# Fitting a helical minibinder to a plant PPPDE protein

The target is a PPPDE domain-containing protein from Mesangiospermae, possibly a single domain of it: MAAQNGGGGGGTPVVLNVYDLTPMNNYLYWFGLGIFHSGIEVHGMEYGFGAHEFPASGVFEVEPKSCPGFVYRRSVRMGTTNMSRAEFRSFIENLAGKYNGNTYHLISKNCNHFTDDVCKNLTSKPIPGWVNRLARLG

The starting binder has 68 residues: SKELMERRKAILLEELPKYKEQVKEFVRRMAEEARREGREGEPNPFVFFVIAKYELFKAIVEAIVAAN

Binder helix 1 runs along the target's Met24, Tyr27, Trp30 and Phe31. Helix 2 crosses a largely hydrophobic surface that includes target Leu21, Ile35, Phe60, Phe70, Tyr104 and Leu106, beside the loop from Gly50 to Phe54.

All structures and binding outcomes here come from computation, and none has been measured. Each mutant is built on, and compared with, the best design so far, called the parent.

## The aromatic patch and the middle of helix 2

Problem: Binder Arg8 lies against target Trp30 and Phe31. What does R8T do?

Solution: It is expected to reduce affinity, so the parent stays. Thr8 has no well-defined placement, and is probably too short to cover Trp30 as arginine does.

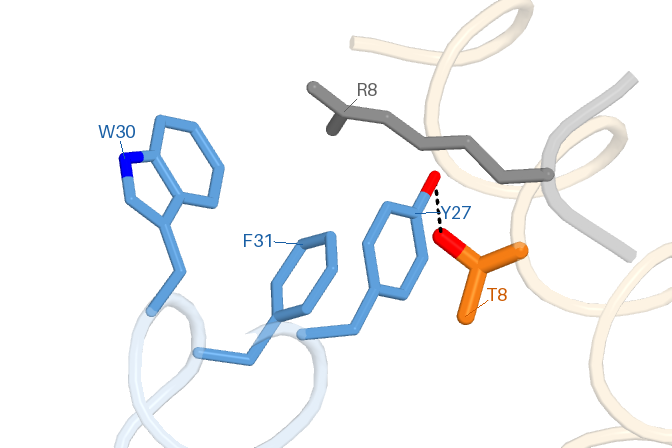
R8T, with the old side chain gray, the new one orange, and target Tyr27, Trp30 and Phe31 blue. The close-ups each come from a single predicted structure, whose polar contacts are dashed; the discussion ignores those that don't recur across predictions.

Problem: Binder Phe49 touches target His37, Gly50, Phe70, Tyr104 and Cys111. How does F49T fare?

Solution: The mutant is expected to enhance affinity and becomes the parent. Thr49 still meets Phe70 and Tyr104 and hydrogen-bonds to the backbone of target Ala51, while binder Ala52 now reaches target Leu106. A small polar side chain may satisfy that backbone and let the helix settle closer.

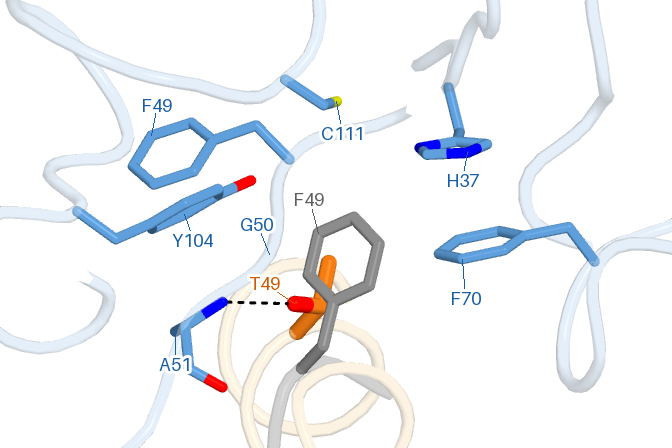
F49T among target His37, Ala51, Phe70 and Tyr104.

Problem: Binder Ala52 rests on target Leu106. What follows from lengthening it with A52Q?

Solution: The edit is predicted to be tolerated, without gain, and is not kept. Gln52 touches the same leucine, so its extra atoms appear to find no new partner.

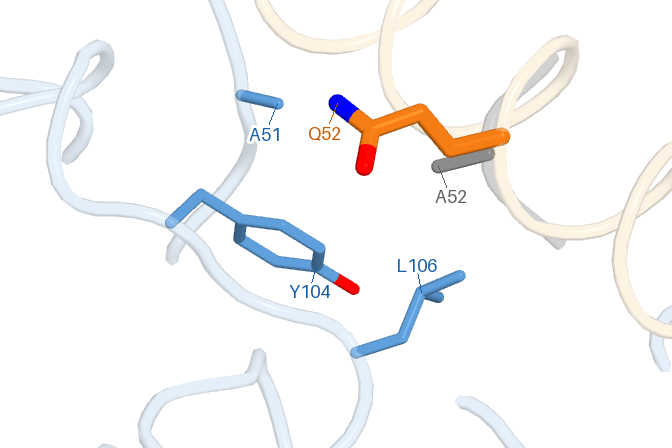
A52Q near target Ala51, Tyr104 and Leu106.

## Around target Thr22 and Phe70

Problem: Binder Tyr19 contacts target Leu21, Thr22 and Met24. What happens when Y19F removes its hydroxyl?

Solution: Predicted affinity is about the same, and the parent keeps tyrosine. Phe19 meets the same residues, suggesting that the ring does most of the work.

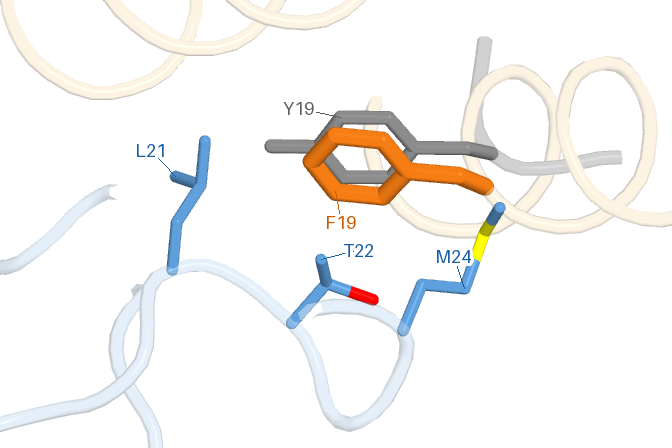
Y19F beside target Leu21, Thr22 and Met24.

Problem: Binder Val50 sits against target Gly69 and Phe70. How does the site respond to V50Q?

Solution: Affinity is expected to fall, so valine stays. Gln50 retains both contacts and hydrogen-bonds to the Gly69 backbone, but binder Thr49 loses target Tyr104 and binder Phe57 loses target Leu21. The new bond may not repay the disturbed packing and the cost of taking an amide out of water.

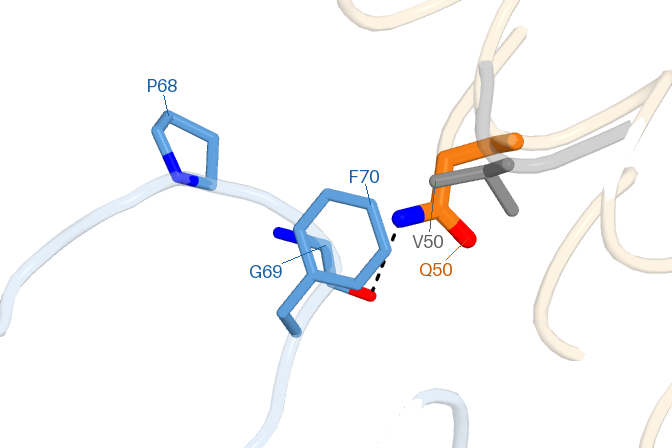
V50Q beside target Pro68, Gly69 and Phe70.

Problem: Binder Lys53 touches target Leu21 and Phe70 and hydrogen-bonds to the backbone of target Phe36. What is the effect of K53V?

Solution: It is predicted to be advantageous and is carried forward. Val53 gives up that bond and nestles among target Leu21, Thr22, Ile35 and Leu106, surroundings that probably suit a compact hydrocarbon better than a charge. Elsewhere, binder Tyr19 gains a hydrogen bond to target Thr22, while binder Thr49 loses its backbone bond.

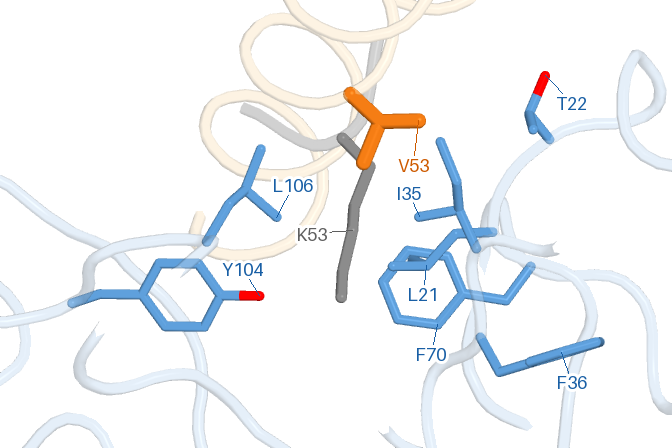
K53V among target Leu21, Thr22, Ile35, Phe36, Phe70 and Leu106.

## Along the target helix

Problem: Binder Phe57 leans on target Met24 and Leu28. Where does F57L leave the design?

Solution: The edit is expected to enhance affinity, giving a new parent. Leu57 keeps both partners and adds target Thr22 and Ile35. Binder Thr49 recovers its backbone bond, although Tyr19 loses its bond to target Thr22. The ring may have been too bulky for a close fit.

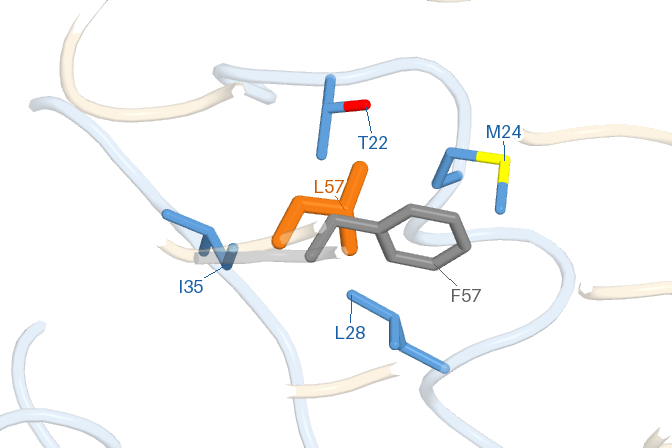
F57L with target Thr22, Met24, Leu28 and Ile35.

Problem: In this parent, binder Arg8 contacts only target Trp30. What comes of R8V?

Solution: It is predicted to be severely damaging and is dropped. Val8 touches target Phe31 instead, and binder Ile11 also loses Trp30. Uncovering the tryptophan is a plausible cause.

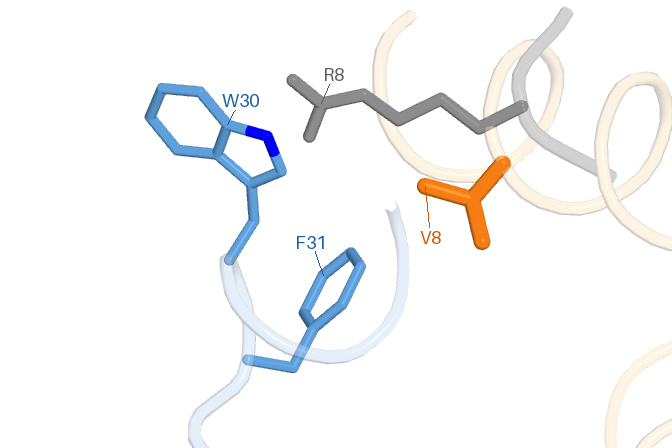
R8V beside target Trp30 and Phe31.

Problem: Binder Leu57 meets target Thr22, Met24, Leu28 and Ile35. How does L57V compare?

Solution: Predicted affinity rises, and valine joins the parent. Val57 reaches only Thr22 and Met24, but binder Tyr19 regains its bond to target Thr22 and binder Leu56 picks up target Ile35. A smaller residue here seems to help its neighbours fit.

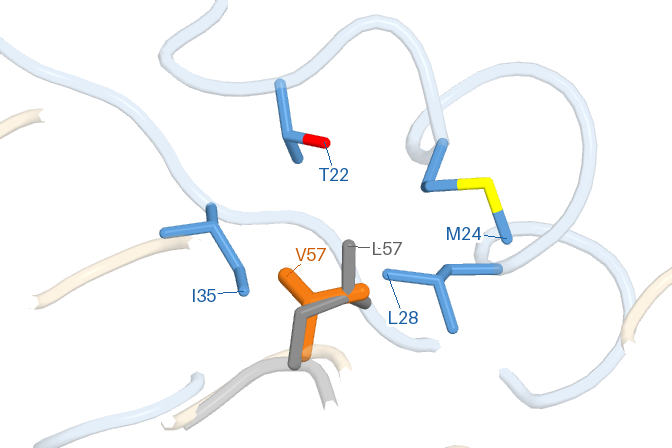
L57V with target Thr22, Met24, Leu28 and Ile35.

## Target Phe60 and the surrounding surface

Problem: Binder Tyr19 hydrogen-bonds to target Thr22 and also touches Pro23 and Met24; binder Pro45 rests on target Gly50 and Phe60. What does Y19F/P45Y do?

Solution: The pair is predicted to be neutral, and neither edit is kept. Phe19 preserves the packing without the bond, while Tyr45 meets target His52, Gly58 and Phe60. A ring apparently fits at position 45, though opposing effects could be cancelling.

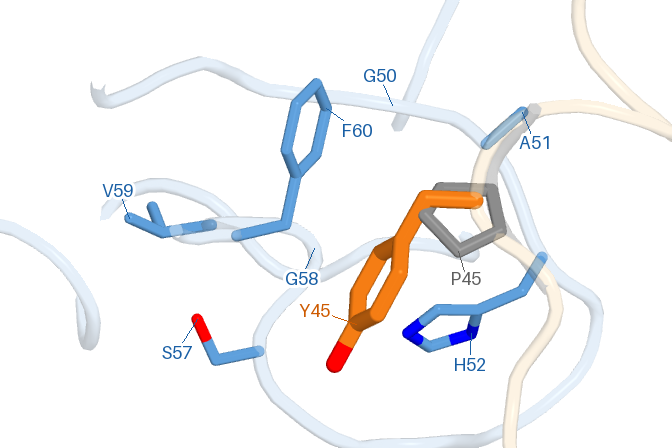
P45Y near target Gly50, His52, Gly58 and Phe60.

Problem: Binder Met30 touches target Pro68, and binder Pro45 touches target Gly50 and Phe60. How does M30L/P45M fare?

Solution: It is expected to reduce affinity sharply, so the parent stands. Leu30 has no stable target contact, and binder Phe26 also loses Pro68. Met45 keeps proline's partners and adds target Ala51 and His52. Either exposing Pro68 or replacing the rigid proline could be responsible, and this mutant cannot separate them.

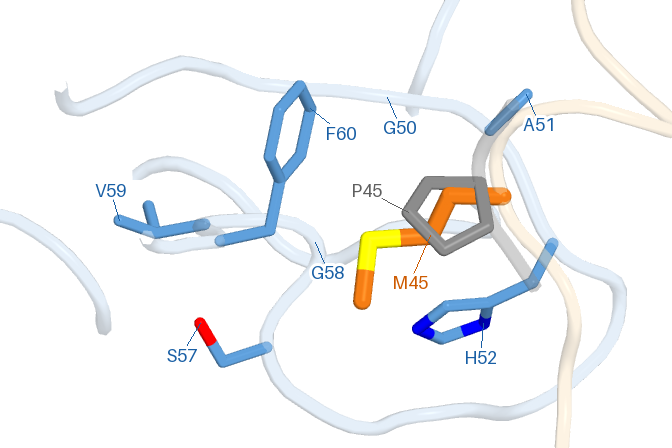
P45M near target Gly50, Ala51, His52 and Phe60.

Problem: Binder Thr49 bonds to the target's Ala51 backbone and touches Phe70; binder Val53 contacts target Leu21, Thr22 and Ile35. What results from T49E/V53E?

Solution: A large loss of affinity is predicted, and both edits are discarded. Glu49 hydrogen-bonds to target His37 and Glu53 to target Tyr104, but position 53 loses Thr22 and Ile35. Burying neighbouring negative charges probably costs more than those bonds return, although each edit's share is unknown.

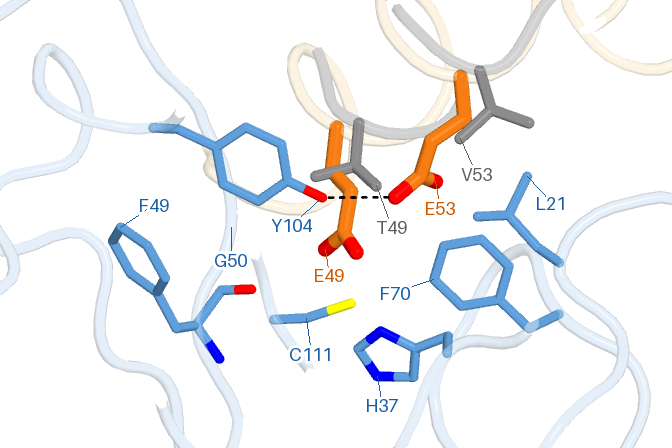
T49E/V53E among target Leu21, His37, Phe70 and Tyr104.

Problem: Binder Leu12 lies on target Phe31, and binder Pro45 on target Gly50 and Phe60. What about L12M/P45D?

Solution: This mutant is predicted to be strongly damaging and is set aside. Met12 adds target Tyr27, while Asp45 touches target Gly50, Ala51 and His52 but leaves Phe60. A charge in place of that hydrophobic contact may be the trouble, but the methionine cannot be cleared.

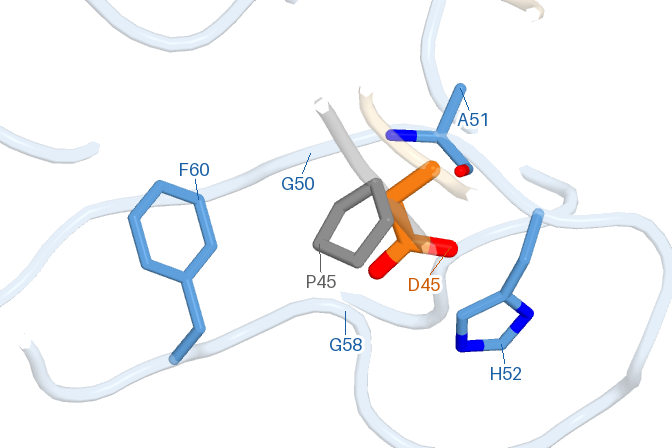
P45D near target Gly50, Ala51, His52 and Phe60.

## The edges of the interface

Problem: Binder Ala52 still touches target Leu106, now with valines at binder positions 53 and 57. What does A52Q do in this setting?

Solution: Little change in affinity is expected, and the parent is retained. Gln52 again contacts only Leu106.

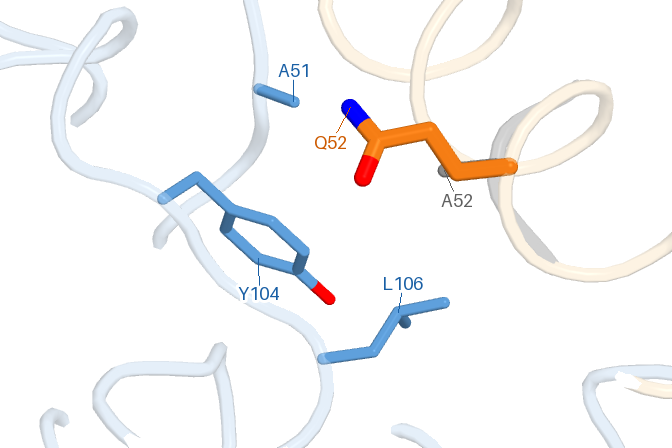
A52Q beside target Ala51, Tyr104 and Leu106.

Problem: Binder Tyr19 covers target Thr22, Pro23 and Met24, with a hydrogen bond to Thr22. How does Y19M compare?

Solution: The edit is predicted to be damaging, so tyrosine remains. Met19 loses both the bond and Pro23. Since phenylalanine is tolerated without the bond, the missing ring is the likelier cause.

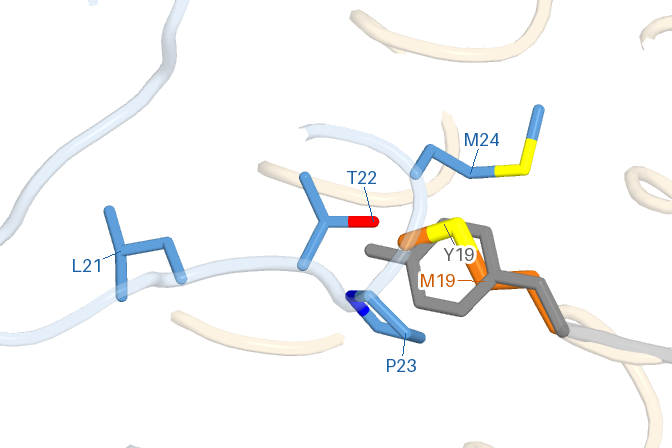
Y19M with target Leu21, Thr22, Pro23 and Met24.

Problem: Binder Phe48 lies across target Ala51, His52 and Glu53, while binder Ala52 meets target Leu106. What is the effect of F48G/A52Q?

Solution: Together the edits are expected to enhance affinity, and the mutant becomes the parent. Gly48 only grazes Ala51, and Gln52 now contacts target Tyr104. A52Q alone is neutral on the same parent, so the gain seems to need the ring's removal, perhaps to relieve crowding or to let the glutamine reorient.

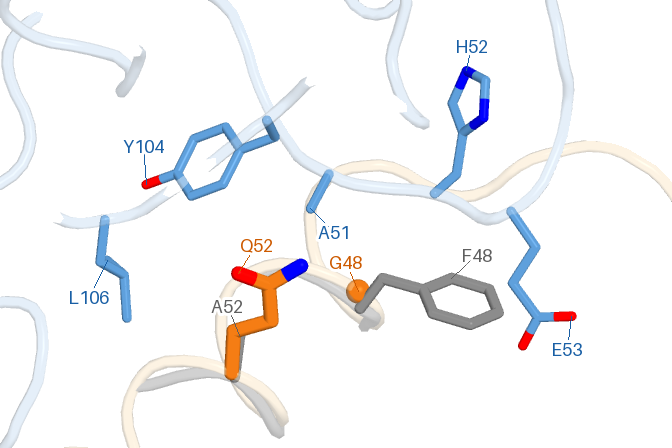
F48G/A52Q with target Ala51, His52, Glu53, Tyr104 and Leu106.

Problem: Binder Arg8 rests against target Trp30. What happens with R8L?

Solution: Lower affinity is predicted, and arginine is kept. Leu8 touches target Trp30 and Phe31, but binder Ile11 loses Trp30 and binder Leu12 loses Phe31. Arginine's long, flexible side chain may cover the indole without disturbing its neighbours, something threonine, valine and leucine do not appear to manage.

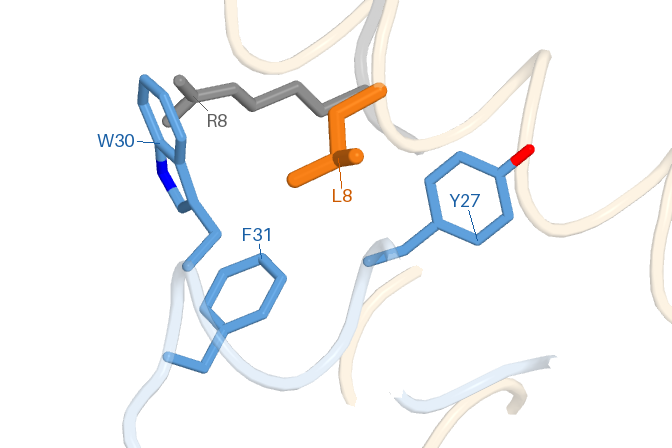
R8L beside target Tyr27, Trp30 and Phe31.

## The whole interface

The best design carries F48G/F49T/A52Q/K53V/F57V and is predicted to bind far better than the start, with a confidently modelled interface.

Its sequence is: SKELMERRKAILLEELPKYKEQVKEFVRRMAEEARREGREGEPNPFVGTVIQVYELVKAIVEAIVAAN

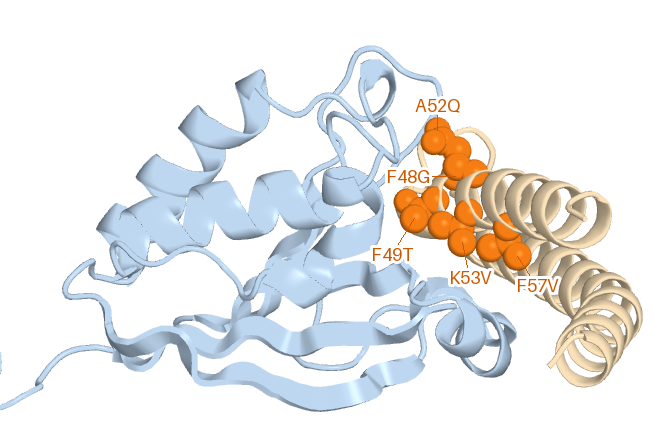
The final complex, with the target pale blue, the binder pale orange and the side chains that differ from the start as orange spheres.

On binder helix 2, the predictions favor compact side chains: threonine at 49 to bond with the target's Ala51 backbone, and valines at 50, 53 and 57 against target Phe70, Ile35 and Met24, respectively. They also favor glycine at 48, tested only alongside glutamine at 52. Binder Pro45 and the unvaried Phe46 cover target Phe60.

On helix 1, they favor arginine at 8 against target Trp30 and an aromatic ring at 19 over target Thr22 to Met24. Keeping binder Phe26 and Met30 on target Pro68 looks prudent, though that evidence comes from paired edits.

The predictions disfavor phenylalanine at 49 or 57, glutamine at 50, lysine at 53, and glutamates at 49 and 53 together. Methionine and aspartate at 45 are suspect, but neither is tested alone. Across this surface, close packing of the whole helix appears to matter more than an extra contact or hydrogen bond from any one residue.